Student: The target is a WGR domain-containing protein from Sediminispirochaeta: MIVVLYKADRSGRTRYYTLHDRQGNLFSPYSLSILWGNAPGAGREREYVFSTGKEKERMIRTRIRKRLRSGYHHLYSFSRKPEERRFLRQEVINL

The starting nanobody, numbered sequentially, is: EVQLVESGGGVVQPGGSLRLSCVASRIPVSDLFLAWYRQTPGNQRDWLATILPTGNIYYADSVKGRFTVSRDNAKNTVYLQMNSLRPEDTALYYCRDFASNYWGQGTLVTVSS

The two are predicted to dock like this:
């Protein structure tokens, strides 16, 4: 899955906030990478690992809601899993 | 996920021009934070230009005035028009979506007589 959020600042630069799990983790099936930056700058990345899928979903929900409340907008999201697509639609479209 | 494929590299004489293409798949190119980089042997990748989903475009000082980025949403493609090419522009050229940290495979540009 991937979710990209963005916000233009007053200087015309664009901040992005990306959640994805494409790289995986050797020690857990539940991982999440968060990328963020102020384009065109290089940005930063941090990986999180969870014991359960529910803990992972909770972080995704919390981080998306916080960014949307701070003025970020949804740019795009993608998942091959129907249940993830439904979850993401609920979190990014209906806020 | 997004896939990016660069093309249009080749051999050109100094002062010549080339247009590189970066074709995106699965995600509209207008939703990408797309940047052009180049790499010479033994060196790090140098940032050249960025186009944002908003359409805003930024250039590195080293290429400003010679290189131009454009986007064709119908073809899902971003172009890098390179004019007044110099031998020091010889490099492997990449496009990247830095919001997803995906890189294309690169296209080789050689500027020599």
């Amino acid at each position: 899955m991937i979710v990209v959020l963005y916000k233009a600042d007053r200087s015309g630069r664009t901040r992005y906030y990306t959640l994805h799990d494409r790289q995986g983790n050797l020690f857990s099936p539940y991982s999440l990478s968060i990328l963020w930056g102020n384009a065109p700058g290089a940005g930063r990345e941090r990986e999180y690992v969870f014991s359960t899928g529910k803990e992972k979903e909770r972080m995704i929900r919390t981080r998306i809601r916080k960014r949307l409340r701070s003025g970020y907008h949804h740019l795009y999201s993608f998942s091959r899993k129907p249940e993830e697509r439904r979850f993401l639609r609920q979190e990014v479209i209906n806020l | 996920e997004v896939q990016l494929v660069e093309s249009g590299g080749g051999v050109v004489q100094p002062g010549g021009s080339l247009r590189l293409s970066c074709v995106a798949s699965r995600i509209p190119v207008s939703d990408l934070f797309l940047a052009w980089y180049r790499q010479t042997p033994g060196n790090q990748r140098d940032w050249l230009a960025t186009i944002l989903p908003t359409g805003n475009i930024y250039y590195a000082d080293s290429v400003k005035g010679r290189f131009t980025v454009s986007r064709d949403n119908a073809k899902n493609t971003v172009y890098l028009q390179m004019n007044s090419l110099r031998p020091e522009d010889t490099a492997l050229y990449y496009c990247r979506d830095f919001a997803s940290n995906y890189w294309g495979q690169g296209t080789l540009v050689t500027v020599s007589s």

Tutor: All structures and binding effects here are predictions, and none is measured.

Student: Binder Arg26 lies near target Arg80, while binder Ala99 touches target Tyr16 and hydrogen-bonds through its backbone to target Thr18. What do p.Arg26Asp and p.Ala99Leu do to affinity?

Tutor: They sharply reduce predicted affinity, so the starting design remains our reference. No reliable pose emerges. Removing a charge repulsion should help, so leucine may be crowding the target's strands.

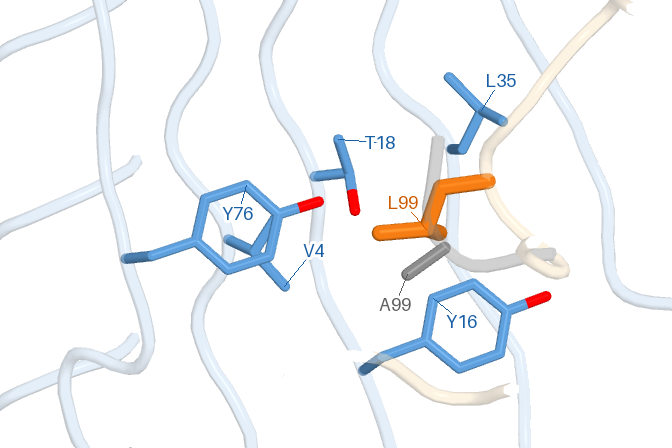
Swap p.Ala99Leu, overlaid on the reference pose near target Tyr16 and Thr18, with the old side chain gray, the new orange and target residues blue. Each close-up shows one of several predicted models, with close polar atoms joined by dashes; the text follows the consensus of the predictions, so the two can differ.

Student: Binder Asp31 touches target Leu75, and binder Phe98 meets target Tyr16 and Ala39. Is binding less tight after p.Asp31Ser and p.Phe98Leu?

Tutor: No, it is predicted to be much tighter, and this variant becomes the reference. Ser31 keeps target Leu75, while Leu98 contacts target Tyr16 and Pro40. Shedding a charge beside a hydrophobic residue may help, as may leucine's fit, but their effects cannot be separated.

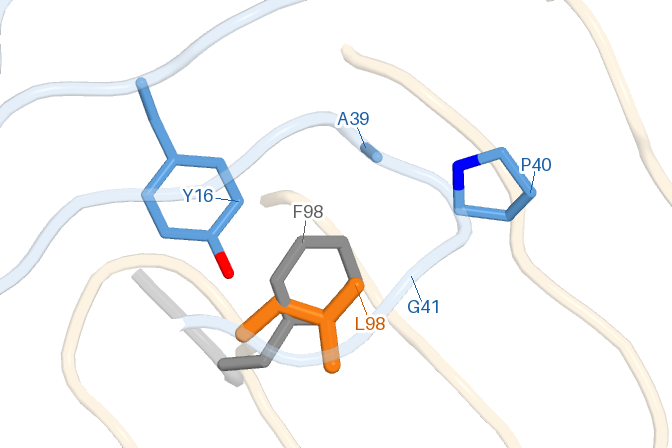
Swap p.Phe98Leu beside target Tyr16, Ala39 and Pro40.

Student: Binder Leu32 rests against target Tyr76, and binder Ala99 against target Tyr16. Is p.Leu32Trp with p.Ala99Ser beneficial, detrimental or neutral?

Tutor: Strongly detrimental, as modelled. Ser99 keeps alanine's contacts and adds target Val4, but Trp32 only grazes target Tyr76, perhaps being too bulky to settle there.

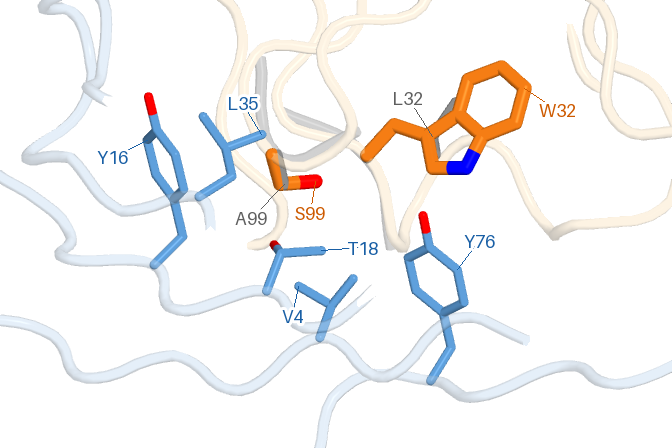
Swaps p.Ala99Ser and p.Leu32Trp with target Val4, Tyr16 and Tyr76.

Student: Binder Ser31 touches target Leu75. Binder Tyr58 meets target Pro40 and hydrogen-bonds to target Gly12's backbone. Is binding preserved, improved or reduced following p.Ser31Trp and p.Tyr58Gly?

Tutor: Predicted binding is greatly reduced. Trp31 shifts to target Tyr76, which loses its hydrogen bond with binder Asp97, and Gly58 makes no lasting contact. Both parts of the interface probably suffer.

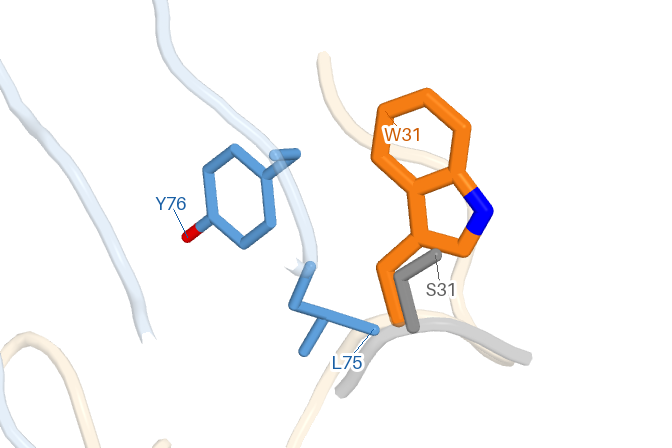
Swap p.Ser31Trp beside target Leu75 and Tyr76.

Student: Binder Arg96 grazes target Ala42, and binder Ser100's backbone hydrogen-bonds to target Arg22. I need something at least as good as the reference. Does p.Arg96Trp with p.Ser100Pro clear that bar?

Tutor: No, it is predicted to fall far short, without a dependable pose. Proline's rigidity or tryptophan's bulk may distort the binder's CDR3 loop.

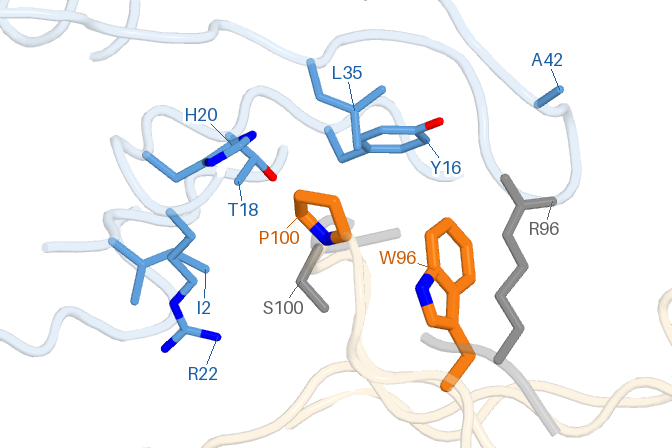
Swaps p.Ser100Pro and p.Arg96Trp with target Arg22 and Ala42.

Student: Binder Leu98 and Ala99 both touch target Tyr16, and the leucine also reaches target Pro40. What do p.Leu98Val and p.Ala99Ser do to affinity?

Tutor: They reduce computed affinity. Ser99 retains alanine's contacts, whereas Val98 keeps only target Tyr16. Valine may be too short to reach the neighbouring target loop.

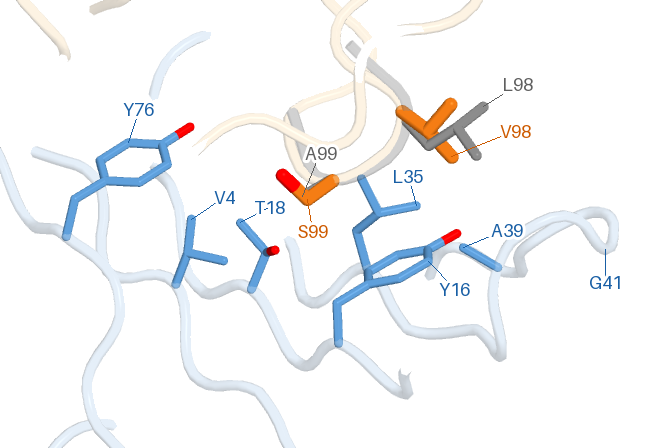
Swaps p.Ala99Ser and p.Leu98Val around target Tyr16 and Thr18.

Student: Binder Tyr58 bonds to target Gly12, and binder Leu98 spans target Tyr16 and Pro40. Is the target held less tightly after p.Tyr58Trp and p.Leu98Gln?

Tutor: No, more tightly in the prediction, making this the new reference. Trp58 keeps the bond and lies against target Gly12, Arg13 and Pro40. Gln98 still touches target Tyr16 and now hydrogen-bonds to it and to target Gly41's backbone. The broader ring and the amide's polar partners could both contribute.

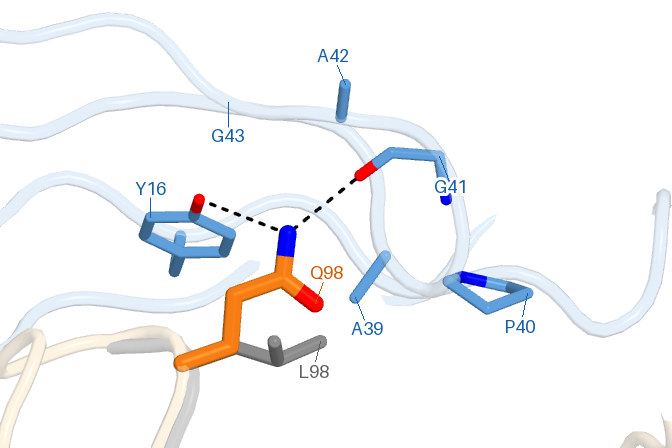
Swap p.Leu98Gln with target Tyr16, Pro40 and Gly41.

Student: Binder Trp58 covers target Gly12, Arg13 and Pro40, and binder Ala99 sits against target Tyr16. Which label fits p.Trp58Tyr with p.Ala99Thr: beneficial, detrimental or neutral?

Tutor: Detrimental, by a large computed margin. Tyr58 bonds to the target backbone but covers less surface. Thr99 adds target Val4, while binder Gln98 loses its bond to target Tyr16. Branched threonine may nudge its neighbour out of position.

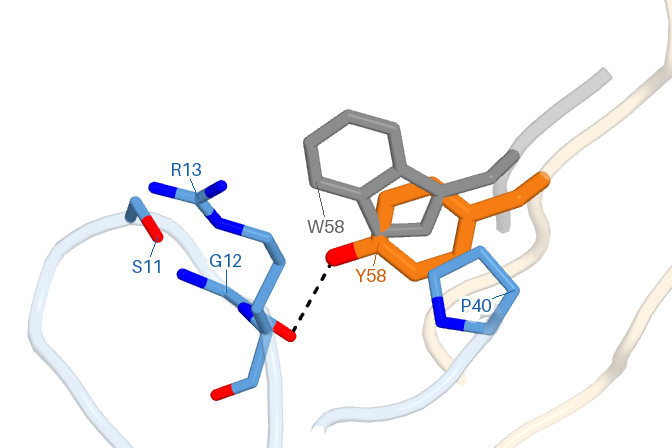
Swap p.Trp58Tyr beside target Gly12, Arg13 and Pro40.

Student: Binder Leu52 contacts target Arg13, Thr14 and Ala39, while binder Asn101 brushes target Leu35 and Glu45. Do p.Leu52Tyr and p.Asn101His preserve, improve or reduce binding?

Tutor: They greatly reduce modelled binding. His101 gains contacts, including a hydrogen bond to target Tyr16, but binder Tyr52 and Phe33 lose target Ala39, and binder Thr50 loses target Pro40. The gains apparently come at the expense of the existing fit.

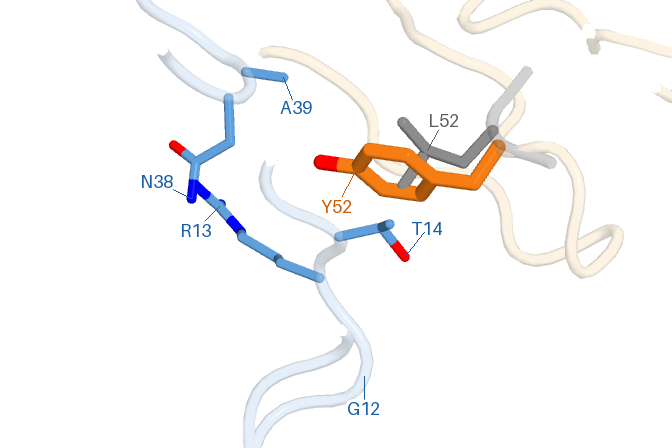
Swap p.Leu52Tyr near target Arg13, Thr14 and Ala39.

Student: Binder Ile27 leans on target Tyr76, and binder Leu52 on target Arg13, Thr14 and Ala39. Does p.Ile27Asn with p.Leu52Tyr at least match the reference?

Tutor: No, it falls far short in the prediction and has no trustworthy pose. Polar asparagine may suit the target's aromatic ring poorly, and tyrosine may again be oversized.

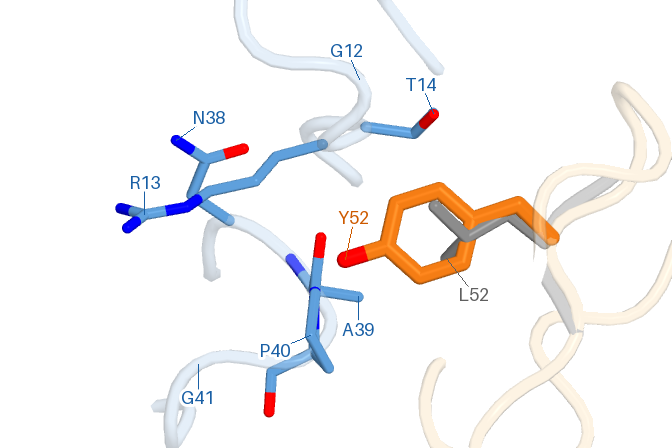
Swap p.Leu52Tyr, overlaid on the reference pose near target Arg13 and Thr14.

Student: Binder Pro53 skims target Leu75, and binder Thr54 skims target Ala8 and Thr14. How do p.Pro53Ala and p.Thr54Ile affect affinity?

Tutor: Expected affinity drops steeply. Ala53 settles against target Leu75 and Ile54 stays peripheral, but binder Trp58 and Gln98 lose their bonds to target Gly12 and Tyr16, respectively. Proline may hold CDR2 in a useful shape.

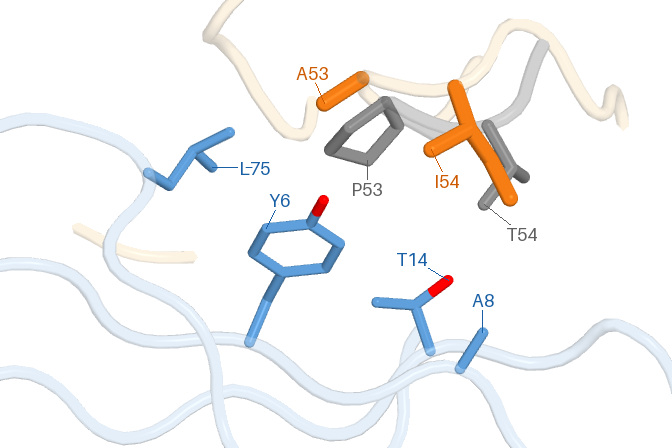
Swaps p.Thr54Ile and p.Pro53Ala with target Thr14 and Leu75.

Student: Binder Pro53 hardly reaches target Leu75, while binder Ser100 bonds to target Arg22. Is binding weaker after p.Pro53Ile and p.Ser100Asp?

Tutor: Yes, it is predicted to be much weaker. Aspartate near arginine looks attractive, but no reliable pose forms, so contacts cannot explain the result.

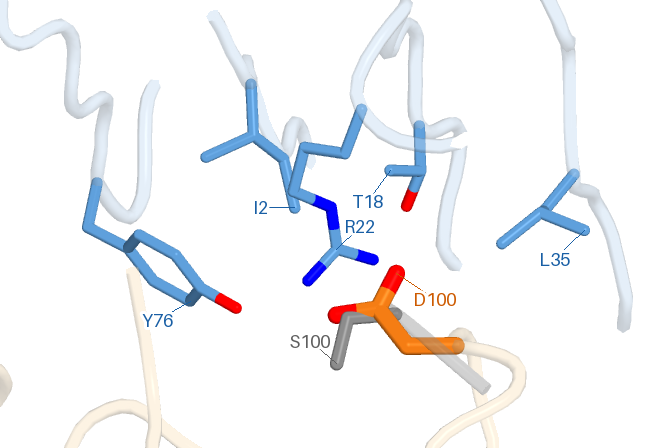
Swap p.Ser100Asp, overlaid on the reference pose near target Arg22.

Student: Binder Ile27 touches target Tyr76, and binder Phe33 covers target Thr14, Tyr16 and Ala39. Is p.Ile27Leu with p.Phe33Val beneficial, detrimental or neutral?

Tutor: Severely detrimental by prediction, with the binder's placement uncertain. Valine probably cannot fill the space the ring occupies, though the leucine may also matter.

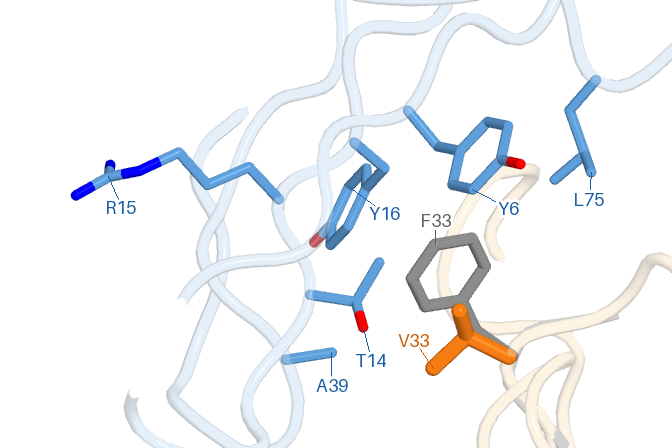
Swap p.Phe33Val, overlaid on the reference pose near target Thr14, Tyr16 and Ala39.

Student: Binder Trp58 lies across target Gly12, Arg13 and Pro40, with binder Ala99 against target Tyr16. Is binding preserved, improved or reduced by p.Trp58Gln and p.Ala99Ile?

Tutor: Computed binding is heavily reduced, and no convincing pose appears. Losing the broad ring and crowding alanine's site are both plausible causes.

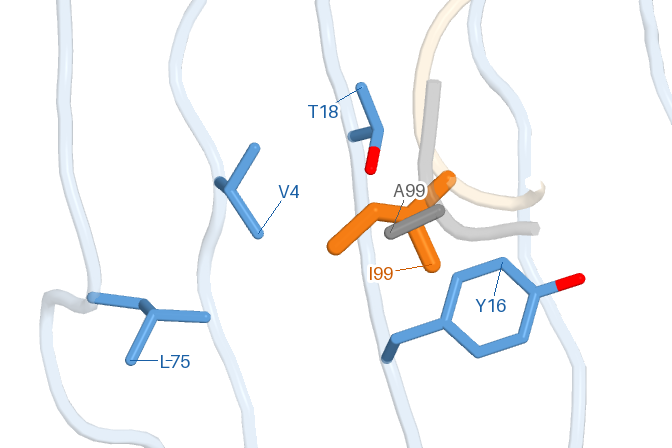
Swap p.Ala99Ile with target Val4, Tyr16 and Thr18.

Student: Binder Ile27 contacts target Tyr76, and binder Thr54 brushes target Ala8 and Thr14. Does p.Ile27Thr with p.Thr54Arg meet the reference's standard?

Tutor: No, it is predicted to miss widely. Thr27 keeps target Tyr76, and Arg54 only grazes target Ala8. Binder Leu52 loses target Thr14, and binder Trp58 its bond to target Gly12, suggesting a disturbed CDR2.

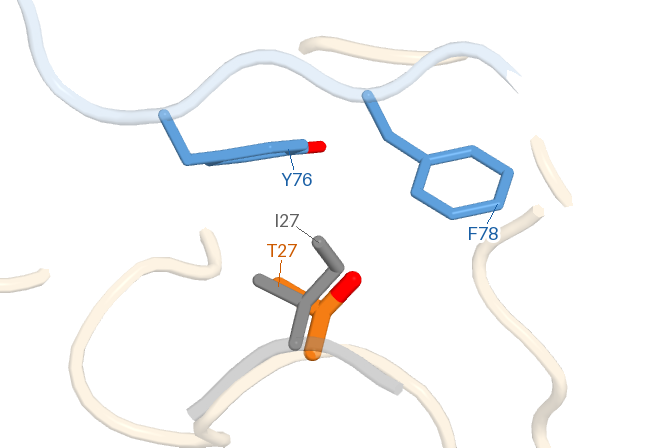
Swap p.Ile27Thr beside target Tyr76 and Phe78.

Student: Binder Ile27 meets target Tyr76, and binder Gln98 bonds to target Tyr16 and Gly41. What happens to affinity with p.Ile27Ala and p.Gln98Tyr?

Tutor: Modelled affinity falls sharply, leaving no credible pose. Alanine offers less hydrophobic surface, and tyrosine probably cannot reproduce glutamine's hydrogen bonds.

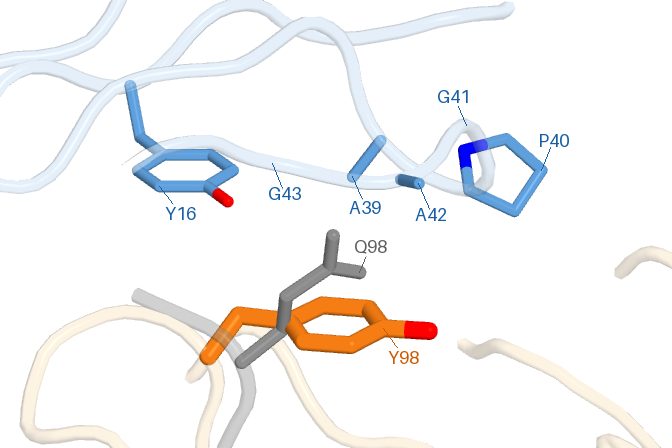
Swap p.Gln98Tyr, overlaid on the reference pose near target Tyr16 and Gly41.

Student: Binder Asn56 hydrogen-bonds to target Gly12's backbone, and binder Ser100 to target Arg22. Is binding less tight after p.Asn56His and p.Ser100Ile?

Tutor: No, it is predicted to be about equally tight, and the reference stays. Both bonds disappear, but His56 rests on target Gly12 and Ile100 brushes several target strand residues. New packing by binder Ser31 on target Tyr76 and binder Pro53 on target Leu75 may compensate.

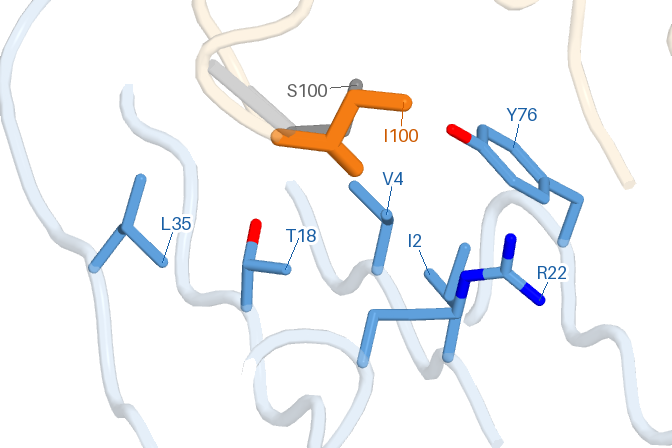
Swap p.Ser100Ile with target Thr18, Arg22 and Leu35.

Student: Binder Ile27 touches target Tyr76, and binder Ala99 contacts target Tyr16 and Thr18. Is p.Ile27Leu with p.Ala99Phe beneficial, detrimental or neutral?

Tutor: Highly detrimental in the prediction, with no settled pose. Phenylalanine likely overfills alanine's site, although neither swap is tested alone.

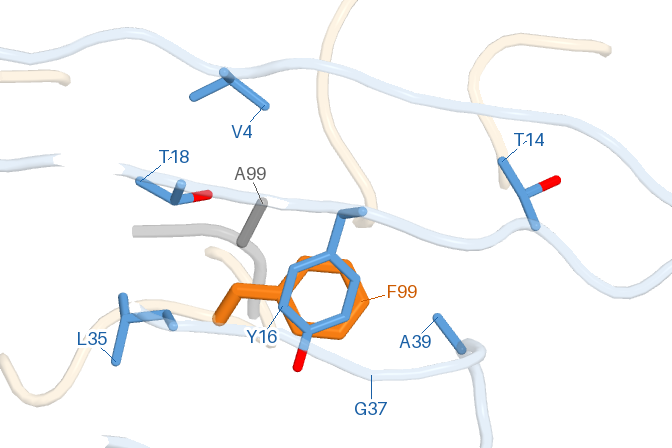
Swap p.Ala99Phe, overlaid on the reference pose near target Tyr16 and Thr18.

Student: Which design comes out best?

Tutor: The one carrying p.Asp31Ser, p.Tyr58Trp and p.Phe98Gln, the last reached by way of leucine. It is predicted to bind far better than the start, with a confidently modelled interface: EVQLVESGGGVVQPGGSLRLSCVASRIPVSSLFLAWYRQTPGNQRDWLATILPTGNIWYADSVKGRFTVSRDNAKNTVYLQMNSLRPEDTALYYCRDQASNYWGQGTLVTVSS

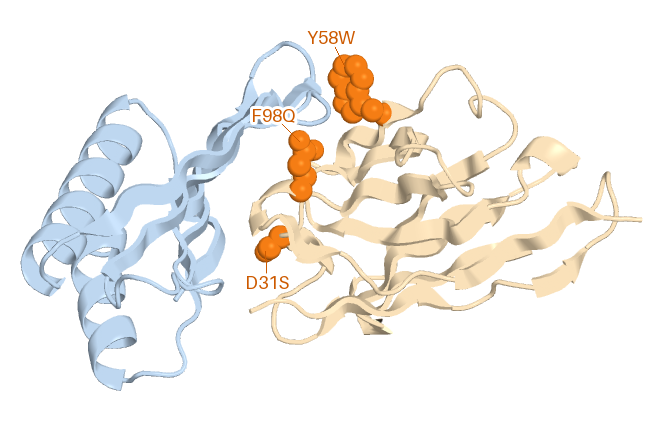
The final complex, with the target pale blue, the binder pale orange and side chains differing from the start as orange spheres.

Student: What does this target want from a binder?

Tutor: The predictions favor surrounding target Tyr16 with an aromatic ring at binder position 33, a hydrogen-bonding glutamine at 98 and a small alanine at 99, whose backbone bonds to target Thr18. They favor broad binder Trp58 across target Gly12, Arg13 and Pro40, with binder Leu52 alongside. Target Tyr76 takes hydrophobic binder Ile27 and Leu32 plus a hydrogen bond with binder Asp97, while small, uncharged binder Ser31 suits target Leu75.

Binder positions 56 and 100 appear to allow some change. The predictions disfavor variants that enlarge binder residues 32, 52 or 99, shrink 33 or 58, or replace Ile27 or Pro53, even when new contacts appear. Because the swaps come in pairs, each single-position preference remains an inference.